Scientist: What is the target, and what are we starting from?
Target, a MerR family transcriptional regulator from Actinomycetes: MITIGQLARYAGVTIKAVRVYHQRGLLPEPARDDSGYRRYSAEDAVDLVKIKTLARAGVPLARVKELLAADSDEFAAAIAEIDRMLAERAEEIRRTRERIAELSCGDRLFVSTDVAEYLDRLHHLGISERSIRMERDIWILLQSVAPKQASDWIADKLNAIDDPQFRAIYLDYDAAFDCPPPTTRA
Starting minibinder, 66 residues: MSKKEKKKAEIMFMNVFKAFLLELVENPDEETAEEKQKELEEIAKELGIDYSDFKEVFNKFIKKIL

Modelled complex:
Amino acid sequence: MITIGQLARYAGVTIKAVRVYHQRGLLPEPARDDSGYRRYSAEDAVDLVKIKTLARAGVPLARVKELLAADSDEFAAAIAEIDRMLAERAEEIRRTRERIAELSCGDRLFVSTDVAEYLDRLHHLGISERSIRMERDIWILLQSVAPKQASDWIADKLNAIDDPQFRAIYLDYDAAFDCPPPTTRA
Amino acid sequence: MSKKEKKKAEIMFMNVFKAFLLELVENPDEETAEEKQKELEEIAKELGIDYSDFKEVFNKFIKKIL
């Protein structure tokens, strides 16, 4: 029979952790002996190592109690369920990382496929980054406020963008936007 | 207007319209919005551009922000 300090040292946990496990009902708390010490068995040490192992793997303490009471088939089934849940969370994190990676490619996350293609076309035509950001922002708002018109208008823009006259006009507009015209004699 | 001049006017009008909508979203003001829609409608009329779809979009923006 060993003290709480000897038990904690053997299992590689703190005395505080042992007391938390008592509070949670994961490890039976023995009565104090005549000397005022709580005495623990070898079975208590084995159970504590099992609790530590599961807690370090990320098993919620509520599930640890269930697992300690399980027979070998129930234990295996519960571990498989926990692993499946962790796999689902990992996949969710992976999908989130992919969406964030699309943000570093600029505007694709917030706009339709057609708008993203149009913005890529403007980029390759030499339109300034400032004007591309303005286009992105207004297309996001147009799709929110007037989705039907936005859909019709972006289709028209994709058809028009191959026209060299369109490119020339837009480049003139883009250049004039950043620098006021020197005179207006018309 | 020539066919080329009309196409140029339509492209420029759409760009000016979009730029104005962004400005209005950043600085909402009902009197300014009314003045600018009136101006845009008059310009479209002079250029032979059908303003009806633009008017509908403009009114949806106004309803949303004012």

Colleague: MerR family proteins are DNA-binding regulators of transcription. Everything we discuss, structures and outcomes alike, is computed, not measured. The binder lays its first and third helices across a largely helical surface of the target. On helix 1, Ile11 and Met12 sit on the target's Ile169, Phe17 on Trp153, and Leu21 and Leu22 on Ile138. Lys18 forms a salt bridge with the target's Glu135 but also lies near its Lys157, a like charge. On helix 3, Phe54 packs against Trp153, and Phe61 fills a greasy patch of Ile138, Leu141, Leu142 and Val145.

Scientist: I'd be much obliged if you could tell me whether K4R/F54M/K60R improves the affinity of this binder for the target.

Colleague: No, predicted affinity drops sharply. In the template, binder Lys4 only grazes Gln165, Phe54 packs on Trp153 and Lys60 rests on Ala146. The variant's pose is too uncertain to read new contacts. Losing Phe54's aromatic ring beside Trp153 may contribute, but three mutations came together.

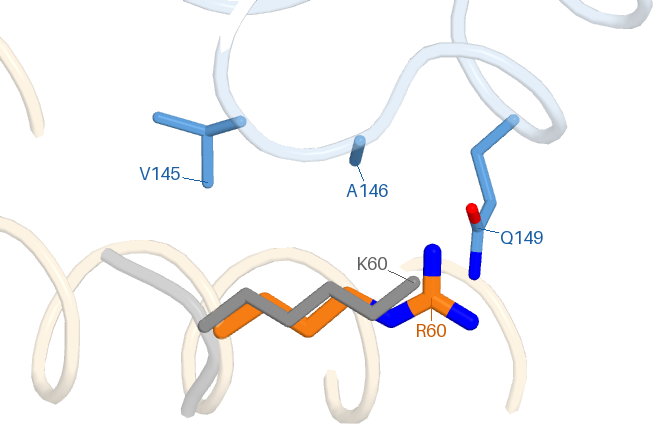
K60R in close-up, the variant laid onto the template's pose, with the old side chain gray, the new one orange and target residues Val145, Ala146 and Gln149 blue. Dashes in these pictures mark polar contacts in a single prediction; the description keeps to bonds found in a majority of the models.

Scientist: Does K60M/F61M make the binder stickier to the target?

Colleague: No, it is predicted to be far less sticky. Met60 still rests on the target's Ala146, but Met61 keeps only Val145 of Phe61's four partners. The binder also shifts: Met12 leaves Ile169 and Glu56 loses its hydrogen bond to Gln149, while Lys64 gains one to Ser144. Plausibly, methionine fills the greasy patch less well than phenylalanine's ring.

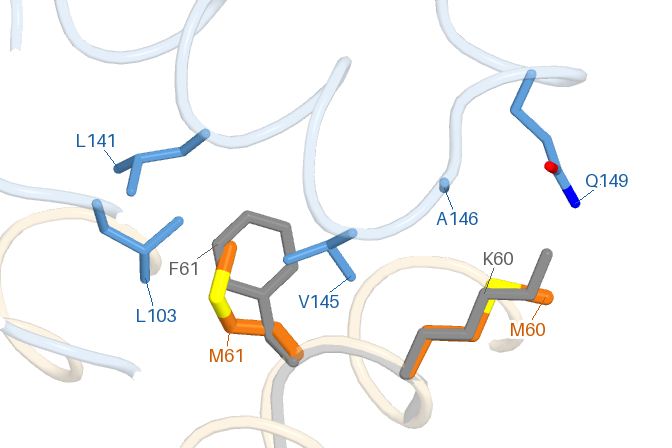
F61M and K60M, with the old binder laid onto the new pose, near target residues Leu103, Leu141, Val145, Ala146 and Gln149.

Scientist: Tighter or looser binding after F17Y/K64Y?

Colleague: Looser, by prediction. Yet Tyr17 still packs on the target's Trp153, as Phe17 did, and Tyr64 still touches Val145, as Lys64 did. The listed contacts don't explain the loss.

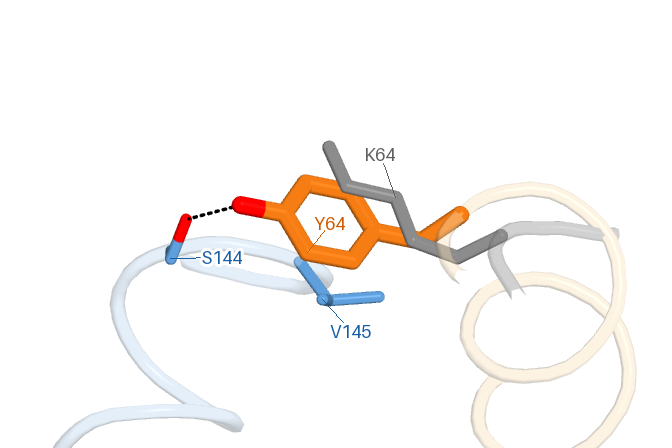
K64Y beside target residues Ser144 and Val145.

Scientist: Would V57E/F61Q improve affinity over the template?

Colleague: No, modelled affinity falls a long way. Val57 packs on the target's Ala146, Gln149 and Trp153, next to Phe61's greasy patch. No reliable pose emerges for the variant, so its contacts are unknown. A likely reason is that a charged and a polar side chain replace two greasy ones on a largely greasy surface.

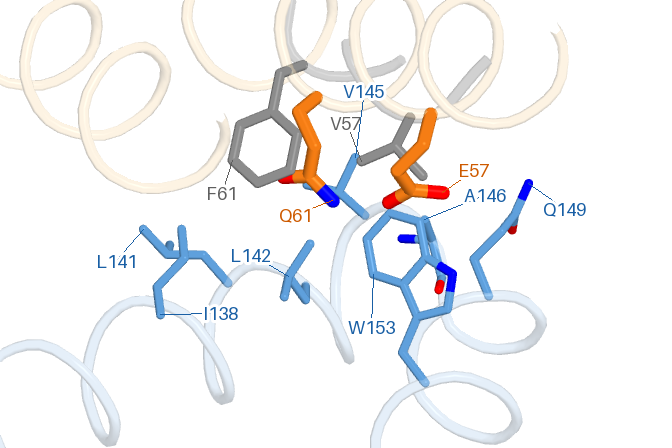
V57E and F61Q, the variant laid onto the template's pose, with target residues Ile138, Leu141, Leu142, Val145, Ala146, Gln149 and Trp153.

Scientist: And K4T/V25L: stickier?

Colleague: No, much less sticky, according to the predictions. Val25 packs on the target's Leu141, whereas Leu25 hardly reaches it. Thr4 has no lasting contact, where Lys4 had only a faint one with Gln165. Phe61 also loses Leu142, though Lys64 gains a hydrogen bond to Ser144. These changes look too small to account fully for so large a drop.

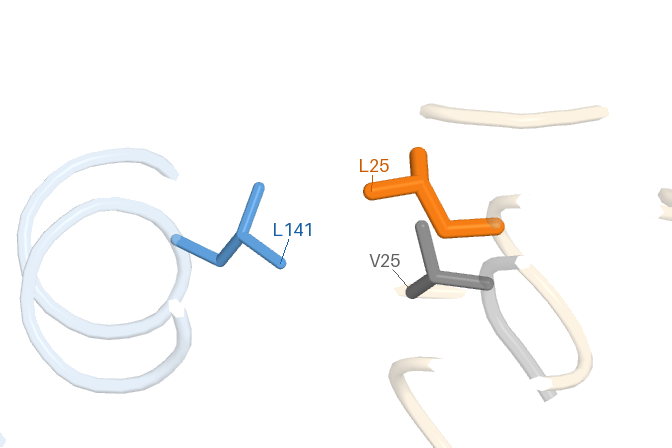
V25L beside target residue Leu141.

Scientist: Does A19W/F54M bind tighter or looser?

Colleague: Looser, the model expects. Ala19 only brushes the target's Tyr173, while Trp19 packs on Met134 and Pro181. Met54 stays on Trp153, as Phe54 did. The extra contacts at 19 evidently don't pay their way here. Losing the aromatic ring at 54 may be part of it, but the pair can't be separated.

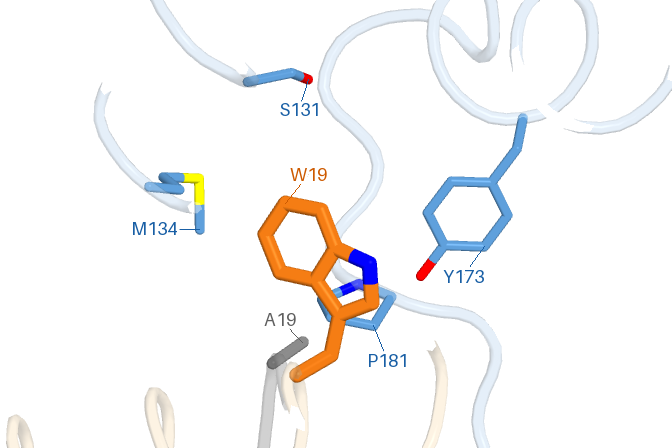
A19W near target residues Ser131, Met134, Tyr173 and Pro181.

Scientist: What about K4E/K18E/L21K? Does affinity improve?

Colleague: No, it is predicted to drop steeply. The template's Lys18 pairs with the target's Glu135, and Leu21 packs on Ile138. The variant has no dependable pose, but Glu18 would set a negative charge near Glu135, and Lys21 would bring a charge to a greasy contact. Either could hurt; the set doesn't say which does.

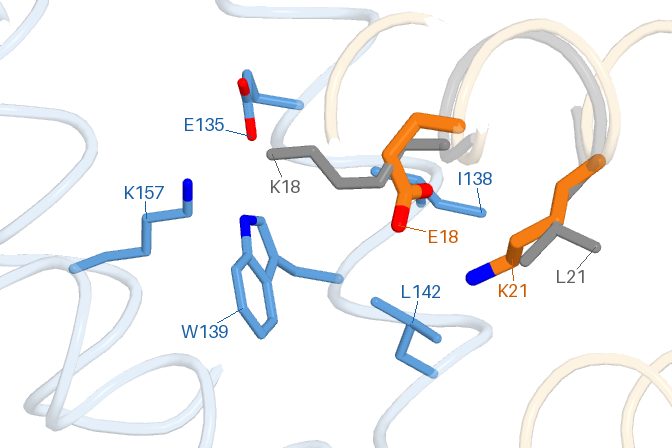
K18E and L21K, the variant laid onto the template's pose, with target residues Glu135, Ile138, Trp139, Leu142 and Lys157.

Scientist: Does N15M/L21Y/L22D make it stickier?

Colleague: No, far less sticky, as predicted. Asn15 packs on the target's Tyr173, Leu21 on Ile138, and Leu22 on Met134 and Ile138. The new contacts can't be read with any confidence. The likeliest suspect is L22D, which puts a negative charge where a greasy side chain met greasy partners.

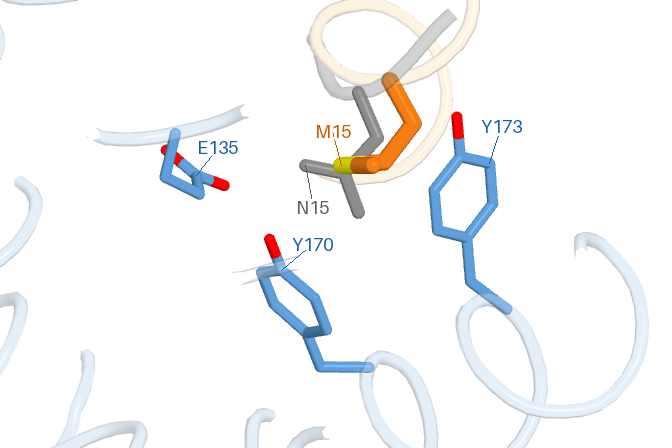
N15M, the variant laid onto the template's pose, with target residues Glu135, Tyr170 and Tyr173.

Scientist: Tighter or looser after L21S/F54I/E56D?

Colleague: Much looser, in the predictions. The template has Leu21 on the target's Ile138, Phe54 on Trp153 and Glu56 hydrogen-bonded to Gln149. What replaces these is unclear, as the modelled pose isn't trustworthy. Serine is small and polar, so it would cover Ile138 poorly, but the other two mutations may matter as much.

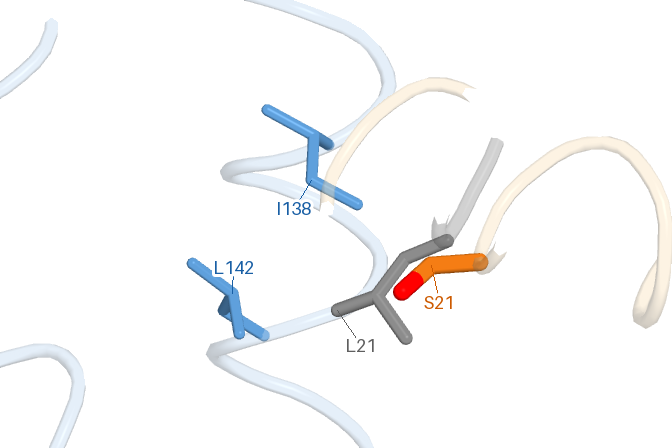
L21S near target residues Ile138 and Leu142.

Scientist: Does K18R/F54R raise the affinity?

Colleague: No, computed affinity drops heavily. Arg18 keeps the positive charge of Lys18, which pairs with the target's Glu135. Arg54 swaps an aromatic ring on Trp153 for a charged chain, so it looks the more suspect. With no firm pose and no single-mutation variant, that stays a guess.

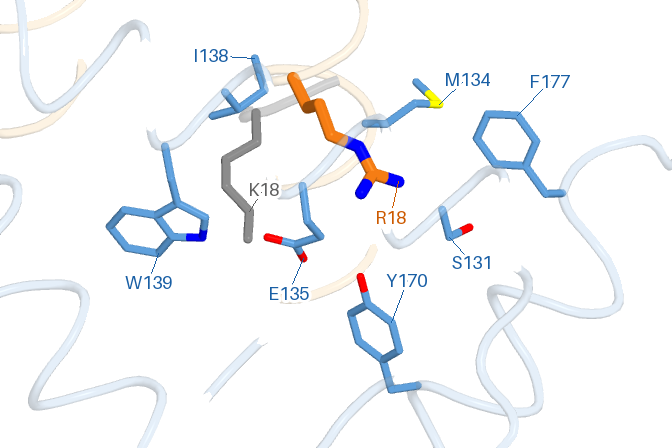
K18R near target residues Ser131, Met134, Glu135, Ile138, Trp139, Tyr170 and Phe177.

Scientist: N15H/V25I/K60R looks gentle. Is it stickier?

Colleague: No, it is predicted to be far less sticky. Asn15 touches the target's Tyr173, Val25 packs on Leu141 and Lys60 on Ala146. The variant's own contacts can't be relied on, so nothing visible explains why such modest changes cost so much.

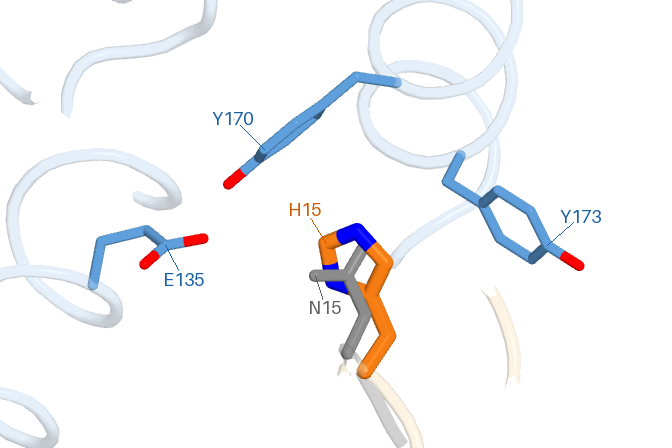
N15H near target residues Glu135, Tyr170 and Tyr173.

Scientist: I11E/E56L/F61Y: tighter or looser?

Colleague: Far looser, by the model's estimate. Glu11 gains a salt bridge with the target's Lys157 and touches Ala160 and Phe166, but gives up Ile169. Leu56 loses the hydrogen bond to Gln149, Tyr61 loses Leu142, and Val25 comes off Leu141. The new salt bridge seems not to make up for those losses.

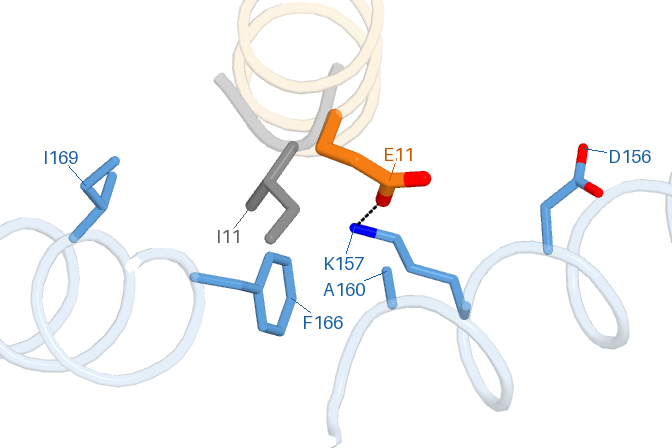
I11E near target residues Asp156, Lys157, Ala160, Phe166 and Ile169.

Scientist: Does K8N/K18Q/A19R improve affinity?

Colleague: Yes, predicted affinity improves, and this becomes the template. Asn8 trades Ile169 for a hydrogen bond to the target's Asp163 and packing on Phe166. Gln18 gives up the salt bridge with Glu135 but keeps Ile138, adds Leu142 and hydrogen-bonds to Lys157. Arg19 packs on Met134 and Phe177. Nearby, Ile11 gains Asp156 and Met12 gains Phe166, while Lys64 loses Val145. One plausible gain is that neutral Gln18 no longer sets a like charge near Lys157, though the three mutations share the credit.

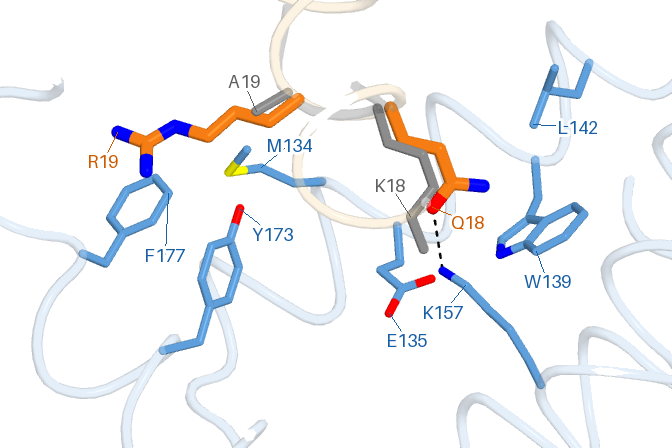
K18Q and A19R near target residues Met134, Glu135, Trp139, Leu142, Lys157, Tyr173 and Phe177.

Scientist: On that new template, is M12L/F61Y stickier?

Colleague: No, much less sticky, the predictions say. Met12 now touches the target's Phe166, Ile169, Tyr170 and Tyr173; Leu12 keeps only the first two. Tyr61 again misses Leu142. Arg19 loses Met134 and Val25 loses Leu141, against a regained Lys64 contact with Val145. Tyrosine's added polar group may suit the greasy patch poorly.

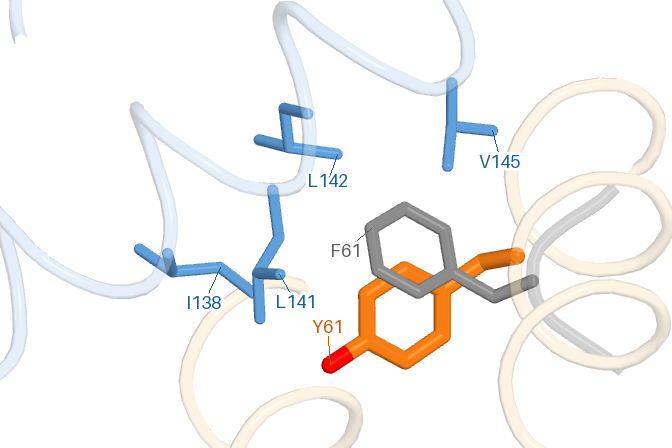
F61Y near target residues Ile138, Leu141, Leu142 and Val145.

Scientist: Tighter or looser with M14Y/F61I?

Colleague: Much looser, as modelled. Tyr14 keeps Met14's packing on the target's Trp153 and Lys157 and adds a hydrogen bond to Asp156. Ile61, however, holds only Leu141 and Val145, losing Ile138 and Leu142, and Val25 leaves Leu141. The smaller, ringless side chain at 61 probably leaves the patch underfilled.

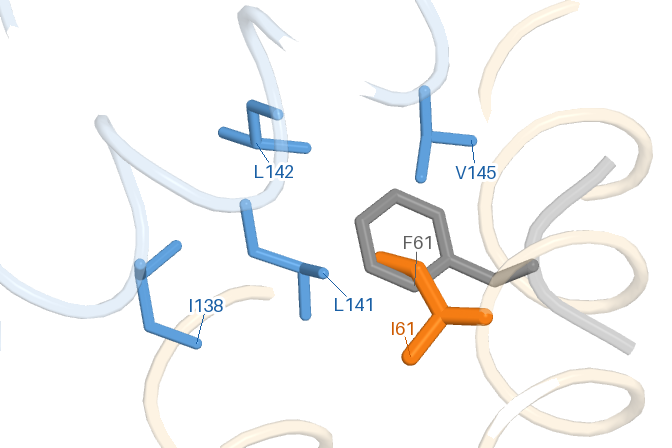
F61I near target residues Ile138, Leu141, Leu142 and Val145.

Scientist: Would S2T/N15S/I43L improve affinity?

Colleague: No, predicted affinity is steady, so the template stays. Positions 2 and 43 have no lasting contact with the target before or after, which fits a small effect. Ser15 keeps Asn15's hydrogen bond to Lys157. Val16 gains Tyr173 and Lys64 gains Val145, while Val57 loses Ala146.

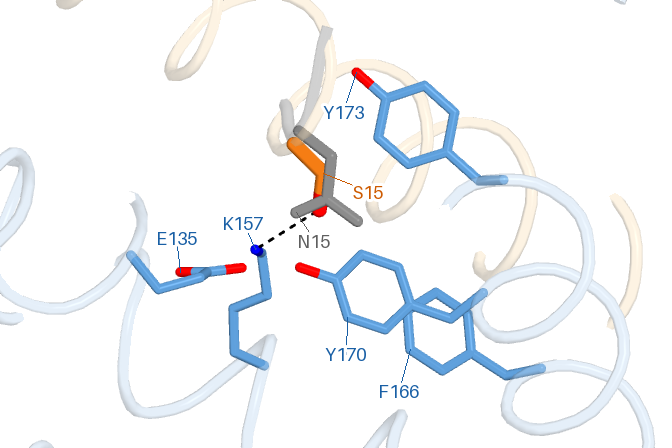
N15S near target residues Glu135, Lys157, Phe166, Tyr170 and Tyr173.

Scientist: And I11V/N15S: stickier?

Colleague: Yes, stickier by prediction, and both mutations are carried forward. Val11 keeps all of Ile11's contacts: the target's Asp156, Lys157, Ala160 and Phe166. Ser15 again keeps the hydrogen bond to Lys157. Val16 now packs on Tyr173, and Arg19 both packs on it and hydrogen-bonds to it. Those added contacts may explain the gain, but neither mutation can claim it alone.

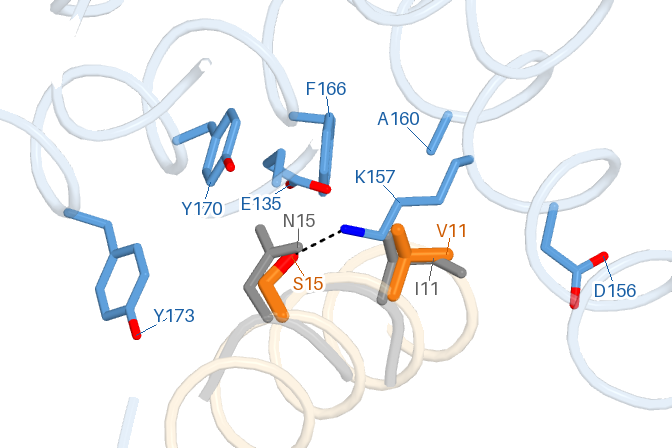
I11V and N15S near target residues Glu135, Asp156, Lys157, Ala160, Phe166, Tyr170 and Tyr173.

Scientist: So which design ends up best?

Colleague: This one, which carries K8N/I11V/N15S/K18Q/A19R and is predicted to bind far better than the start.
Best design: MSKKEKKNAEVMFMSVFQRFLLELVENPDEETAEEKQKELEEIAKELGIDYSDFKEVFNKFIKKIL

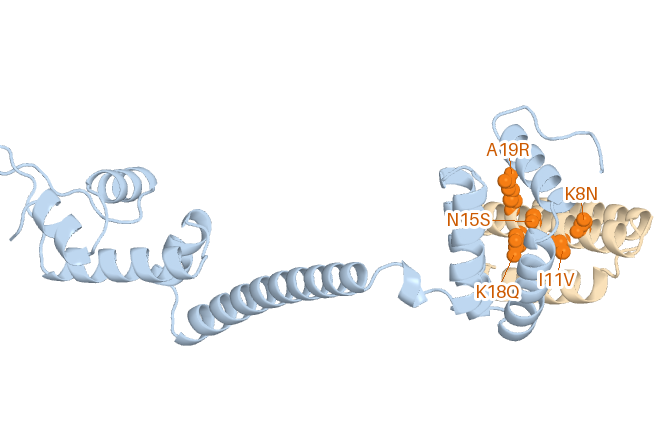
The whole final complex, target pale blue and binder pale orange, with the side chains that differ from the start as orange spheres.

Scientist: What does this target want from a binder?

Colleague: The predictions favor a greasy core with polar partners around it. Phe61 is the clearest case: Met, Gln, Tyr and Ile there all came with large losses, though always alongside other mutations. Phe54, on the target's Trp153, is similar; Met, Ile and Arg all appeared in losing sets. Keep Leu21 and Leu22 greasy, and leave Val25 and Met12 alone, since even close substitutes fared badly in company.

Around that core, match the target's charges. In the final model, Lys4 and Lys7 form salt bridges with Asp163 and Asp156, and Asn8 hydrogen-bonds to Asp163. Near Lys157, neutral Gln18 and Ser15 supply hydrogen bonds. Arg19 suits Tyr173 and Phe177, whereas Trp19 came with a loss. Val11 does well; Glu11, despite its salt bridge, sat in a losing set. Keep Glu56 for Gln149.

Avoid charges against the greasy patch, and don't count on a new contact to repay a lost one. Because the mutations came in groups, most of these lessons are leanings, not proofs.